# Nanobody variants against Agaricomycetes transcription factor Pcc1

Target, Pcc1: MDSDWHTINIEIPFASNKHALIVKQVIEVDAELQPHAVKRELSVRDDKLIATFRTLTVRLARLTLNGFLENVDLVVRTIEVFGEGAEQKAS

Starting nanobody, numbered sequentially along the chain: QVQLQESGGGLVQAGGSLRLSCAASAALSSFAVMGWYRQAPGKERAAAAAAINGVQVGAADSVKGRFTISRDNAKNTVYLQMNSLKPEDTAVYYCAASRDYSADMDYWGQGTQVTVSS

Predicted starting complex, target first:
Amino acid sequence: MDSDWHTINIEIPFASNKHALIVKQVIEVDAELQPHAVKRELSVRDDKLIATFRTLTVRLARLTLNGFLENVDLVVRTIEVFGEGAEQKAS
Amino acid sequence: QVQLQESGGGLVQAGGSLRLSCAASAALSSFAVMGWYRQAPGKERAAAAAAINGVQVGAADSVKGRFTISRDNAKNTVYLQMNSLKPEDTAVYYCAASRDYSADMDYWGQGTQVTVSS
């Protein structure tokens, strides 16, 4: 029943379009574990990653959002370590 | 106890290509970040390139466009394809990996020597 789904819409700005695209690519590698209960749509507009999650339960919405944000954080921190200027810091 | 083992290093002429391999003793899905560092003679060890879920997320400016990370999950192996090699790429190359949603590297390989002659 369509009215039973919970919807989360989130937009996350990044430093650039390139960074938003990298984050989208990383997250898209993982297949949805429960595709019958969690639906994920990702797109990039300008420097923003736009994510929509639809889930059958509030618990699934919470778990899905937490995992998504953890991955976003990891990518951003990794870009900081391996991005422009990285060889200057490590040397 | 996780082990990383590099291979594929050697002597190559400038302009050539070389592919390094990093075999892991655990499934690659158990790592958050996998990356390559290098240490040139007389310099500190420096970050070269990294990937998350097999997607390259960063590379040092000096190697950008010339070095590419890929993986083979079935073999628990990560690769560094190095093209258009220059004498300044001469270094010991280290494979490294992090766990638990961390960009701080927890595991390090022994290193493999790459020497680029002019």
């Amino acid at each position: 029943m369509d009215s039973d789904w919970h919807t989360i819409n989130i937009e996350i700005p990044f430093a650039s379009n390139k960074h938003a695209l990298i984050v989208k690519q990383v997250i898209e590698v993982d297949a949805e574990l429960q595709p019958h209960a969690v639906k994920r749509e990702l797109s990039v507009r300008d420097d923003k990653l736009i994510a929509t999650f639809r889930t059958l339960t509030v618990r699934l919405a919470r778990l899905t959002l937490n995992g998504f944000l953890e991955n976003v954080d990891l990518v951003v921190r990794t870009i900081e370590v391996f991005g422009e200027g990285a060889e200057q810091k490590a040397s | 106890q996780v082990q990383l083992q590099e291979s594929g290093g050697g002597l190559v002429q400038a302009g050539g290509s070389l592919r390094l391999s990093c075999a892991a003793s655990a499934a690659l899905s158990s790592f958050a970040v996998m990356g390559w560092y290098r240490q040139a003679p007389g310099k500190e060890r420096a970050a070269a390139a990294a990937a998350i879920n097999g997607v390259q997320v960063g590379a040092a400016d000096s190697v950008k466009g010339r070095f590419t990370i890929s993986r083979d999950n079935a073999k628990n192996t990560v690769y560094l394809q190095m093209n258009s090699l220059k004498p300044e790429d001469t270094a010991v190359y280290y494979c490294a990996a992090s766990r638990d949603y961390s960009a701080d590297m927890d595991y390090w390989g022994q290193g493999t020597q790459v020497t680029v002659s002019s």

All structures and outcomes here express a model's prediction of the interface, and none is an experimental measurement.

## I52→E and Y101→L

In the binder's CDR2, I52 rests against target V26, L74, V75 and T78. In CDR3, Y101 touches target E70 and L74 and makes a backbone hydrogen bond to R77. The mutant is far inferior by the score. The model cannot place it reliably, perhaps because glutamate brings a charge to a largely nonpolar patch, though losing the tyrosine may also matter.

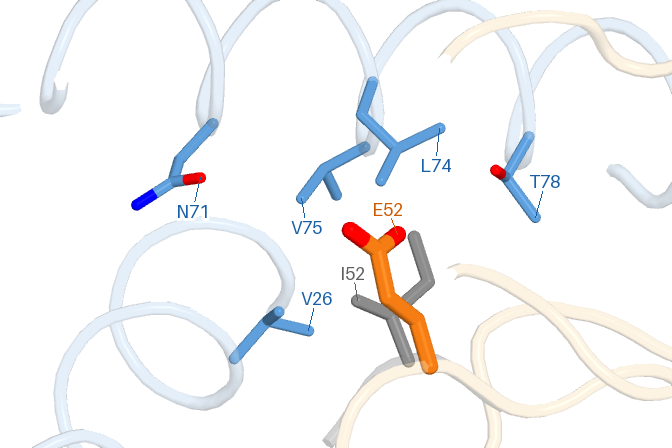
I52→E near target V26, L74, V75 and T78, with the old side chain gray, the new one orange and target residues blue. Each close-up shows one of several predicted models, with close polar atoms joined by dashes; the description keeps to bonds found in a majority of the models.

## G58→Y and D100→R

Binder G58 (CDR2) only grazes target F82, and D100 (CDR3) has no consistent partner. This mutant outperforms the starting design in silico, and both changes are carried forward. Y58 lies against target F82 and G83, plausibly adding buried surface, while R100 remains unpaired, so contacts do not reveal its contribution. The pose also shifts: binder V33 leaves target L74 and T78 for F82, binder Y37 leaves F82, and binder V57 reaches target I79.

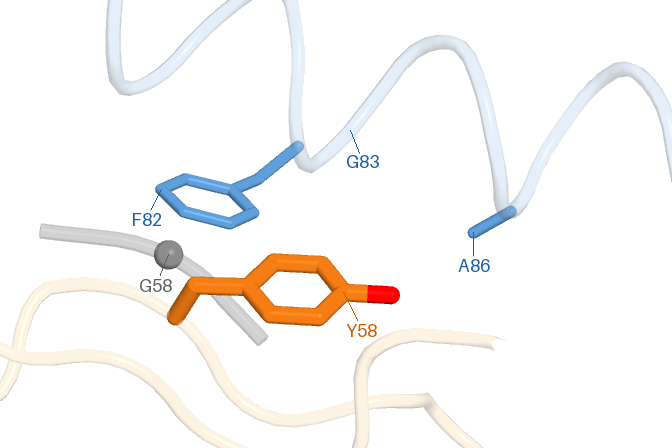
G58→Y beside target F82, G83 and A86.

## V55→S and M105→E

Binder V55 (CDR2) contacts target Q25 and V26, and M105 (CDR3) contacts F82. Predicted affinity falls sharply from that of the best design so far. No dependable pose emerges. Both changes put polar groups where nonpolar side chains met the target, which probably weakens hydrophobic packing.

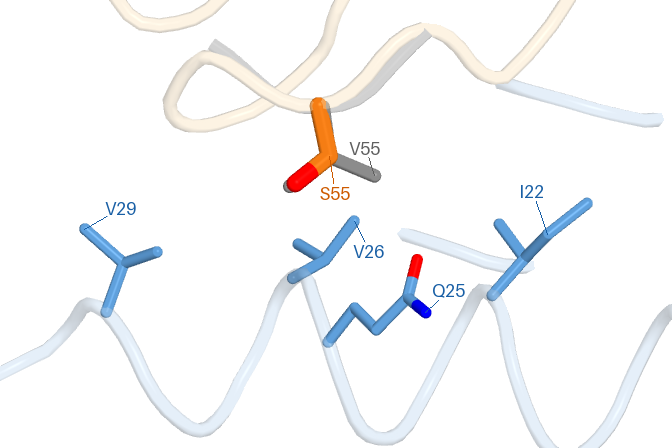
V55→S, overlaid on the earlier design's pose, near target I22, Q25, V26 and V29.

## I52→V and Y58→F

Binder I52 now touches target V26 and T78, while Y58 covers F82 and G83. With both changed, the modelled interaction gets much weaker. The shorter V52 retains only target V26, whereas F58 keeps the tyrosine's partners. Reduced reach at 52 may contribute, but a role for the missing hydroxyl at 58 cannot be excluded.

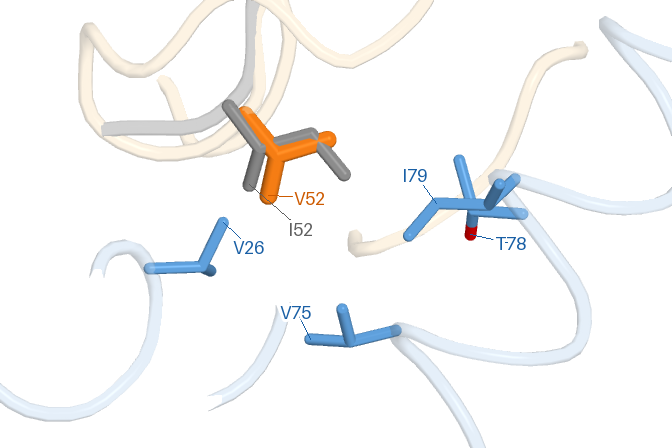
I52→V among target V26, V75, T78 and I79.

## N53→M and Y101→F

Binder N53 (CDR2) touches target V26 and V29 and hydrogen-bonds to the V26 backbone and D30. In the current pose, binder Y101 also bonds to D30, lies along target N71, L74 and V75, and makes a backbone hydrogen bond to T78. By the model, the mutant is much less likely to bind. M53 keeps only the nonpolar contacts, F101 keeps only L74 and T78, and binder S102 loses its bond to T78. Neither new side chain can donate a hydrogen bond to D30, a likely cost.

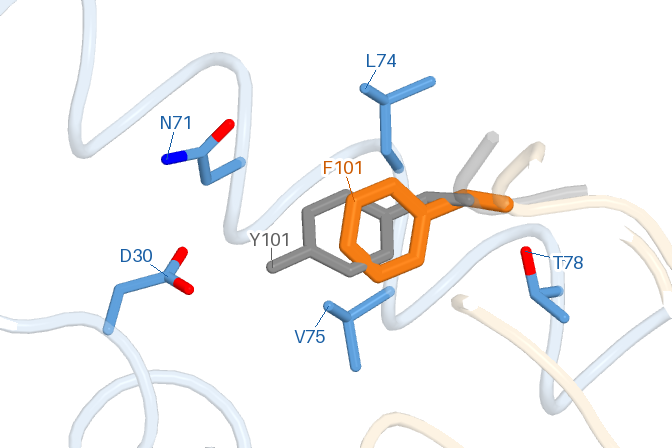
Y101→F with target D30, N71, L74, V75 and T78.

## Y101→F and A103→P

Here the change at binder Y101, a partner of target D30, accompanies one at A103 (CDR3), which touches target V81 and F82. The mutant is inferior by the score to the best design so far. F101 preserves every contact except the D30 hydrogen bond, and P103 adds target T78. This suggests that the tyrosine hydroxyl matters, although proline may also strain the loop.

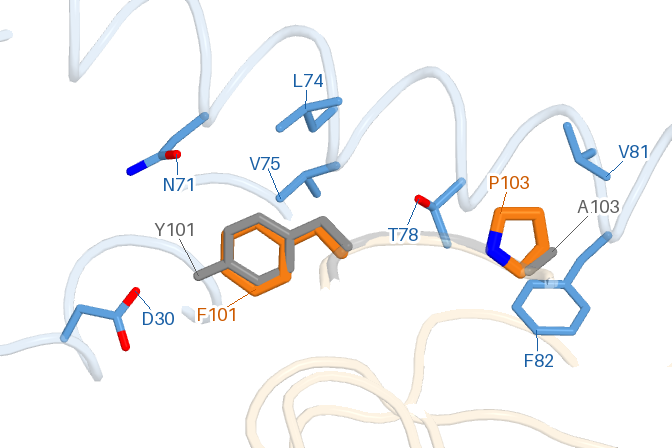
Y101→F and A103→P with target D30, N71, L74, V75, T78, V81 and F82.

## V57→I and M105→F

Binder V57 (CDR2) sits against target I22 and I79, and M105 against F82. Enlarging both decreases predicted affinity. I57 additionally reaches target F82 and F105 stays on it, but binder Y58 loses target G83. The extra bulk may crowd the side chains around F82.

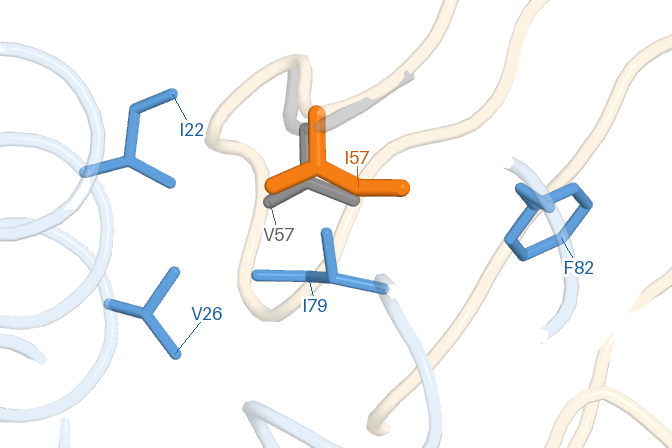
V57→I near target I22, V26, I79 and F82.

## A50→T and Y58→E

Binder A50 (CDR2) and Y58 both contact target F82, with Y58 extending to G83. In silico, the mutant underperforms by a wide margin. T50 still meets F82, but E58 holds no lasting contact. A carboxylate is probably a poor substitute for a ring on this nonpolar surface, though threonine may share the cost.

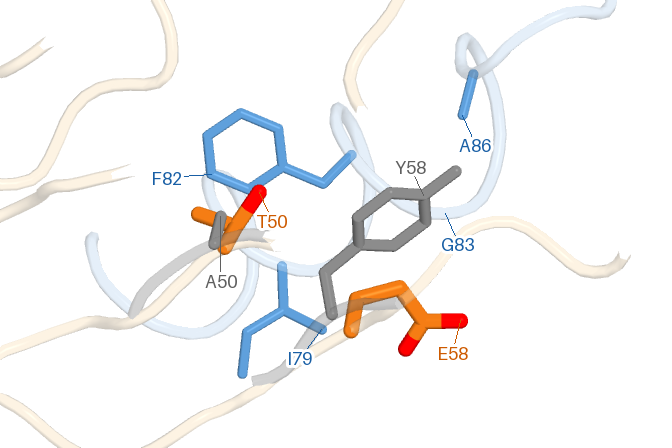
Y58→E and A50→T near target I79, F82, G83 and A86.

## I52→V and A103→I

Binder I52 contacts target V26 and T78, and A103 contacts V81 and F82. The modelled interaction weakens when both are replaced. This time V52 touches target V26, L74, V75 and T78, so valine does not always lose reach. I103 trades target F82 for R77, binder V57 leaves I79, and binder Y101 loses its bond to D30. Several contacts of the starting design return, suggesting that the binder slips toward its earlier pose.

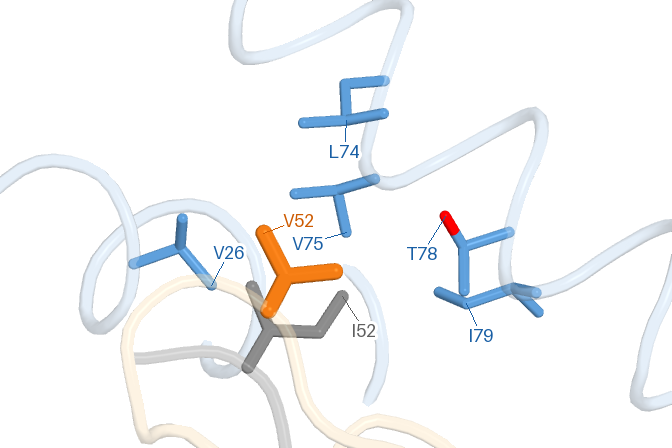
I52→V with target V26, L74, V75, T78 and I79.

## V57→T and Y101→T

Binder V57 meets target I22 and I79, while Y101 spans target D30, N71, L74, V75 and T78. The double threonine mutant is far less likely to bind, according to the model. Its placement is unresolved. Threonine is presumably too short to replace the ring at 101, and at 57 it introduces a hydroxyl beside the target's isoleucines.

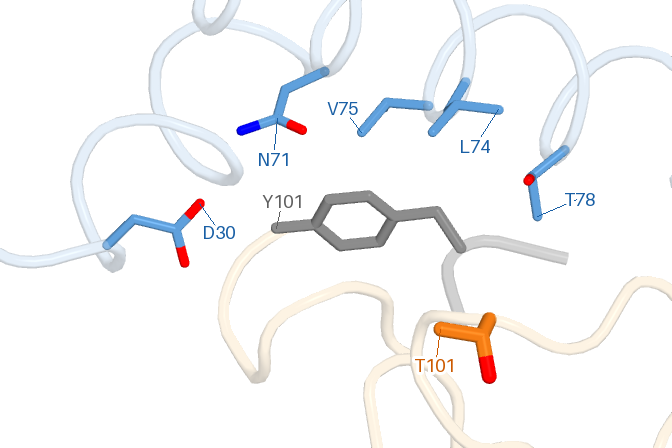
Y101→T, overlaid on the earlier design's pose, near target D30, N71, L74, V75 and T78.

## S102→G and A103→P

In CDR3, binder S102 makes a backbone hydrogen bond to target T78, and A103 touches V81 and F82. A large decrease in predicted affinity follows. G102 keeps its bond, but P103 retains only V81, and binder Y101 loses target N71 and its own bond to T78. Flexible glycine next to rigid proline may reshape the loop that positions the tyrosine.

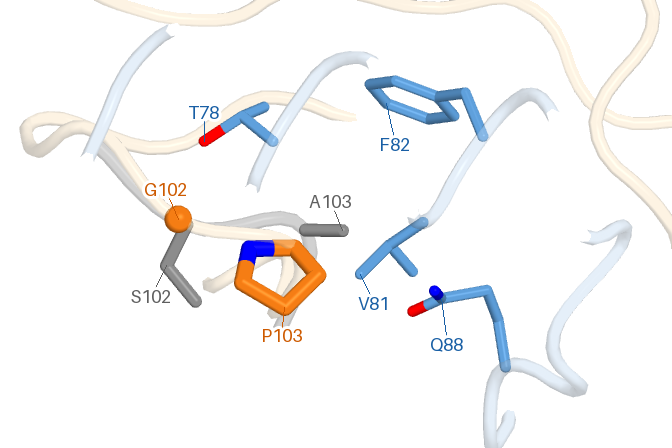
A103→P and S102→G near target T78, V81, F82 and Q88.

## N53→A and Q56→R

Binder N53 hydrogen-bonds to target V26 and D30 and touches V29, whereas Q56 (CDR2) merely brushes I22. By the score, the mutant is greatly inferior. A53 contacts only V29, and R56 stays marginal. Loss of the asparagine's hydrogen bonds is the likelier cause, consistent with the mutant carrying N53→M.

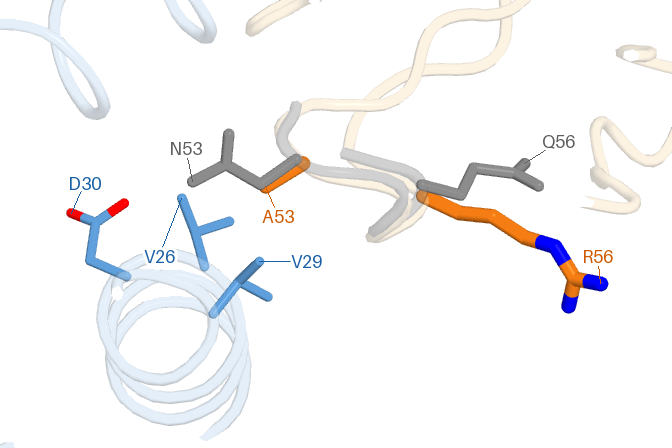
N53→A and Q56→R with target V26, V29 and D30.

## Y101→I and A103→E

Binder Y101 links target D30 with the helix bearing N71 to T78, and A103 rests on target V81 and F82. The modelled interaction becomes far weaker. I101 touches L74, V75 and T78 without hydrogen bonding, E103 finds no stable partner, and binder S102 loses its bond to T78. Isoleucine seems to replace only part of the ring's packing, while glutamate probably suits its nonpolar surroundings poorly.

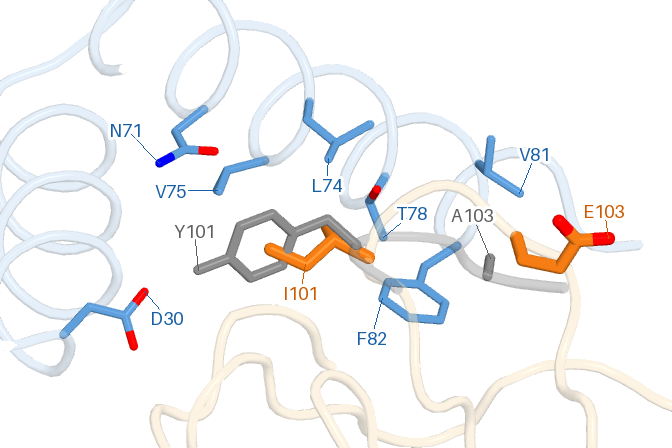
Y101→I and A103→E with target D30, N71, L74, V75, T78, V81 and F82.

## A32→K and I52→L

Binder A32 (CDR1) has no persistent contact in the current pose, and I52 touches target V26 and T78. Predicted affinity increases over the best design so far, and both changes are kept. K32 forms a salt bridge with target D30, and L52 adds V75. As the pose shifts, binder Y101 gains target V26 and binder V57 leaves I22. Charge pairing and a closer hydrophobic fit may both help, but their effects are not separated.

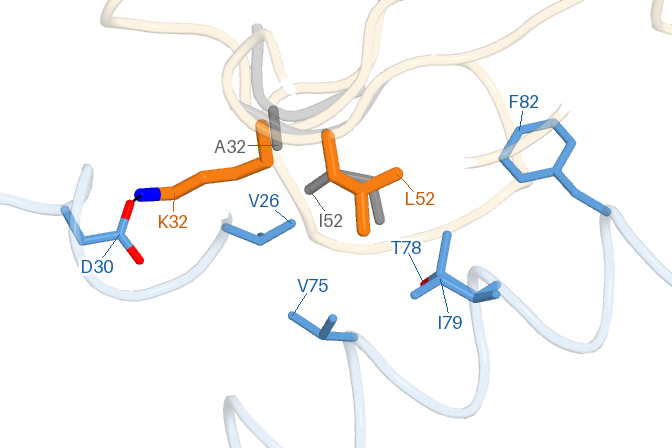
I52→L and A32→K with target V26, D30, V75, T78, I79 and F82.

## Y58→L and Y101→P

Binder Y58 covers target F82 and G83, and Y101 engages V26, D30, N71, L74, V75 and T78. The mutant heavily underperforms the best design so far in silico. The model settles on no credible arrangement. Both aromatic rings are gone, and proline lacks a hydroxyl and a backbone NH, which likely undermines hydrogen bonding by CDR3.

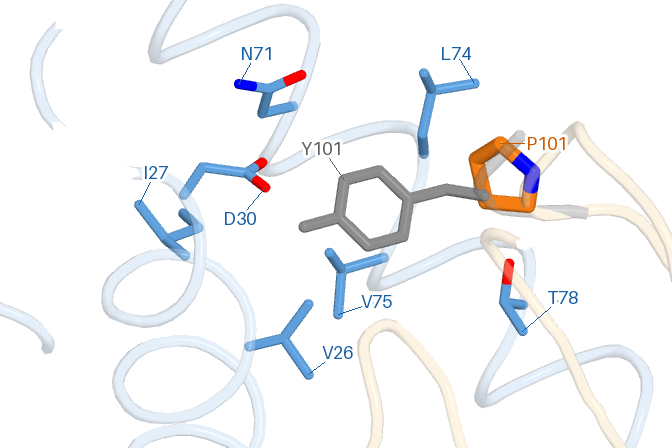
Y101→P near target V26, I27, D30, N71, L74, V75 and T78.

## Y58→G and D104→S

Binder Y58 lies against target F82 and G83, while D104 (CDR3) only skims Q88. The model rates this mutant less likely to bind. G58 scarcely reaches its former partners, S104 has no regular contact, binder Y101 loses target N71, and binder Y37 returns to F82. The result supports a useful role for the ring at 58, without isolating it.

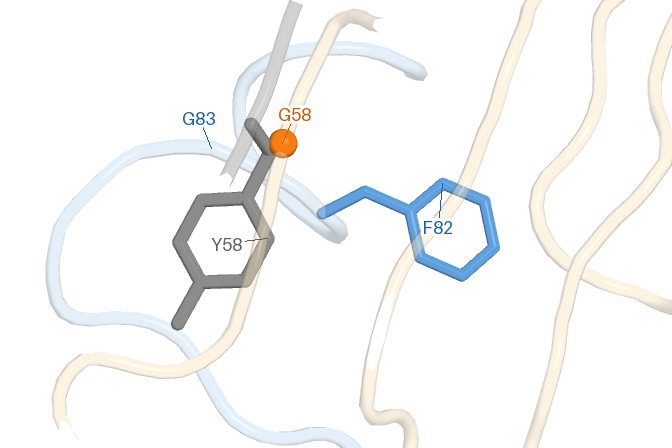
Y58→G beside target F82 and G83.

## Final design

The best design overall carries A32→K, I52→L, G58→Y and D100→R. It is far superior to the start by the score, and its interface is predicted with confidence.

Final nanobody: QVQLQESGGGLVQAGGSLRLSCAASAALSSFKVMGWYRQAPGKERAAAAAALNGVQVYAADSVKGRFTISRDNAKNTVYLQMNSLKPEDTAVYYCAASRRYSADMDYWGQGTQVTVSS

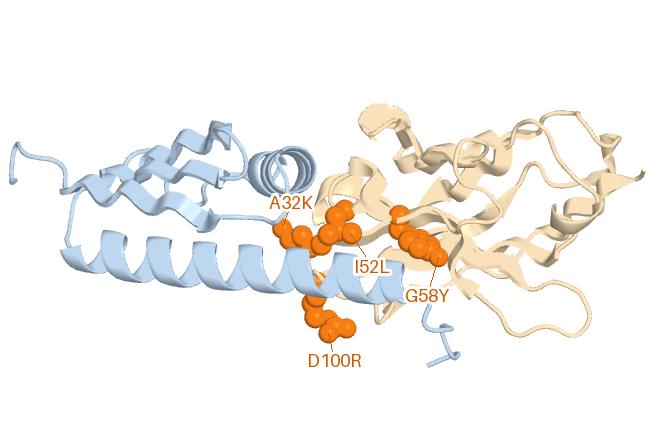
The whole final complex, with the target pale blue, the binder pale orange and side chains that differ from the start as orange spheres.

## What the predictions favor

The predictions favor nonpolar side chains against the target's helices, with polar partners gathered around target D30. That aspartate pairs with binder K32, N53 and Y101, suggesting a positive charge at 32, an amide at 53 that also bonds to the target V26 backbone, and tyrosine at 101, whose ring covers the adjacent helical surface. Every mutant that replaces N53 or Y101 fares worse in the model.

Leucine at binder 52 suits target V26, V75 and T78, flanked by valines at 55 and 57. Target F82 is best covered by binder Y58 and M105 together with the small V33, A47, A50 and A103, while the backbones of binder 101 and 102 bond to target T78.

The predictions disfavor acidic or small polar residues at these nonpolar sites, valine at 52, extra bulk at 57, 103 and 105, and glycine or proline within 101 to 103. Because the changes come in pairs, each single-position preference remains an inference.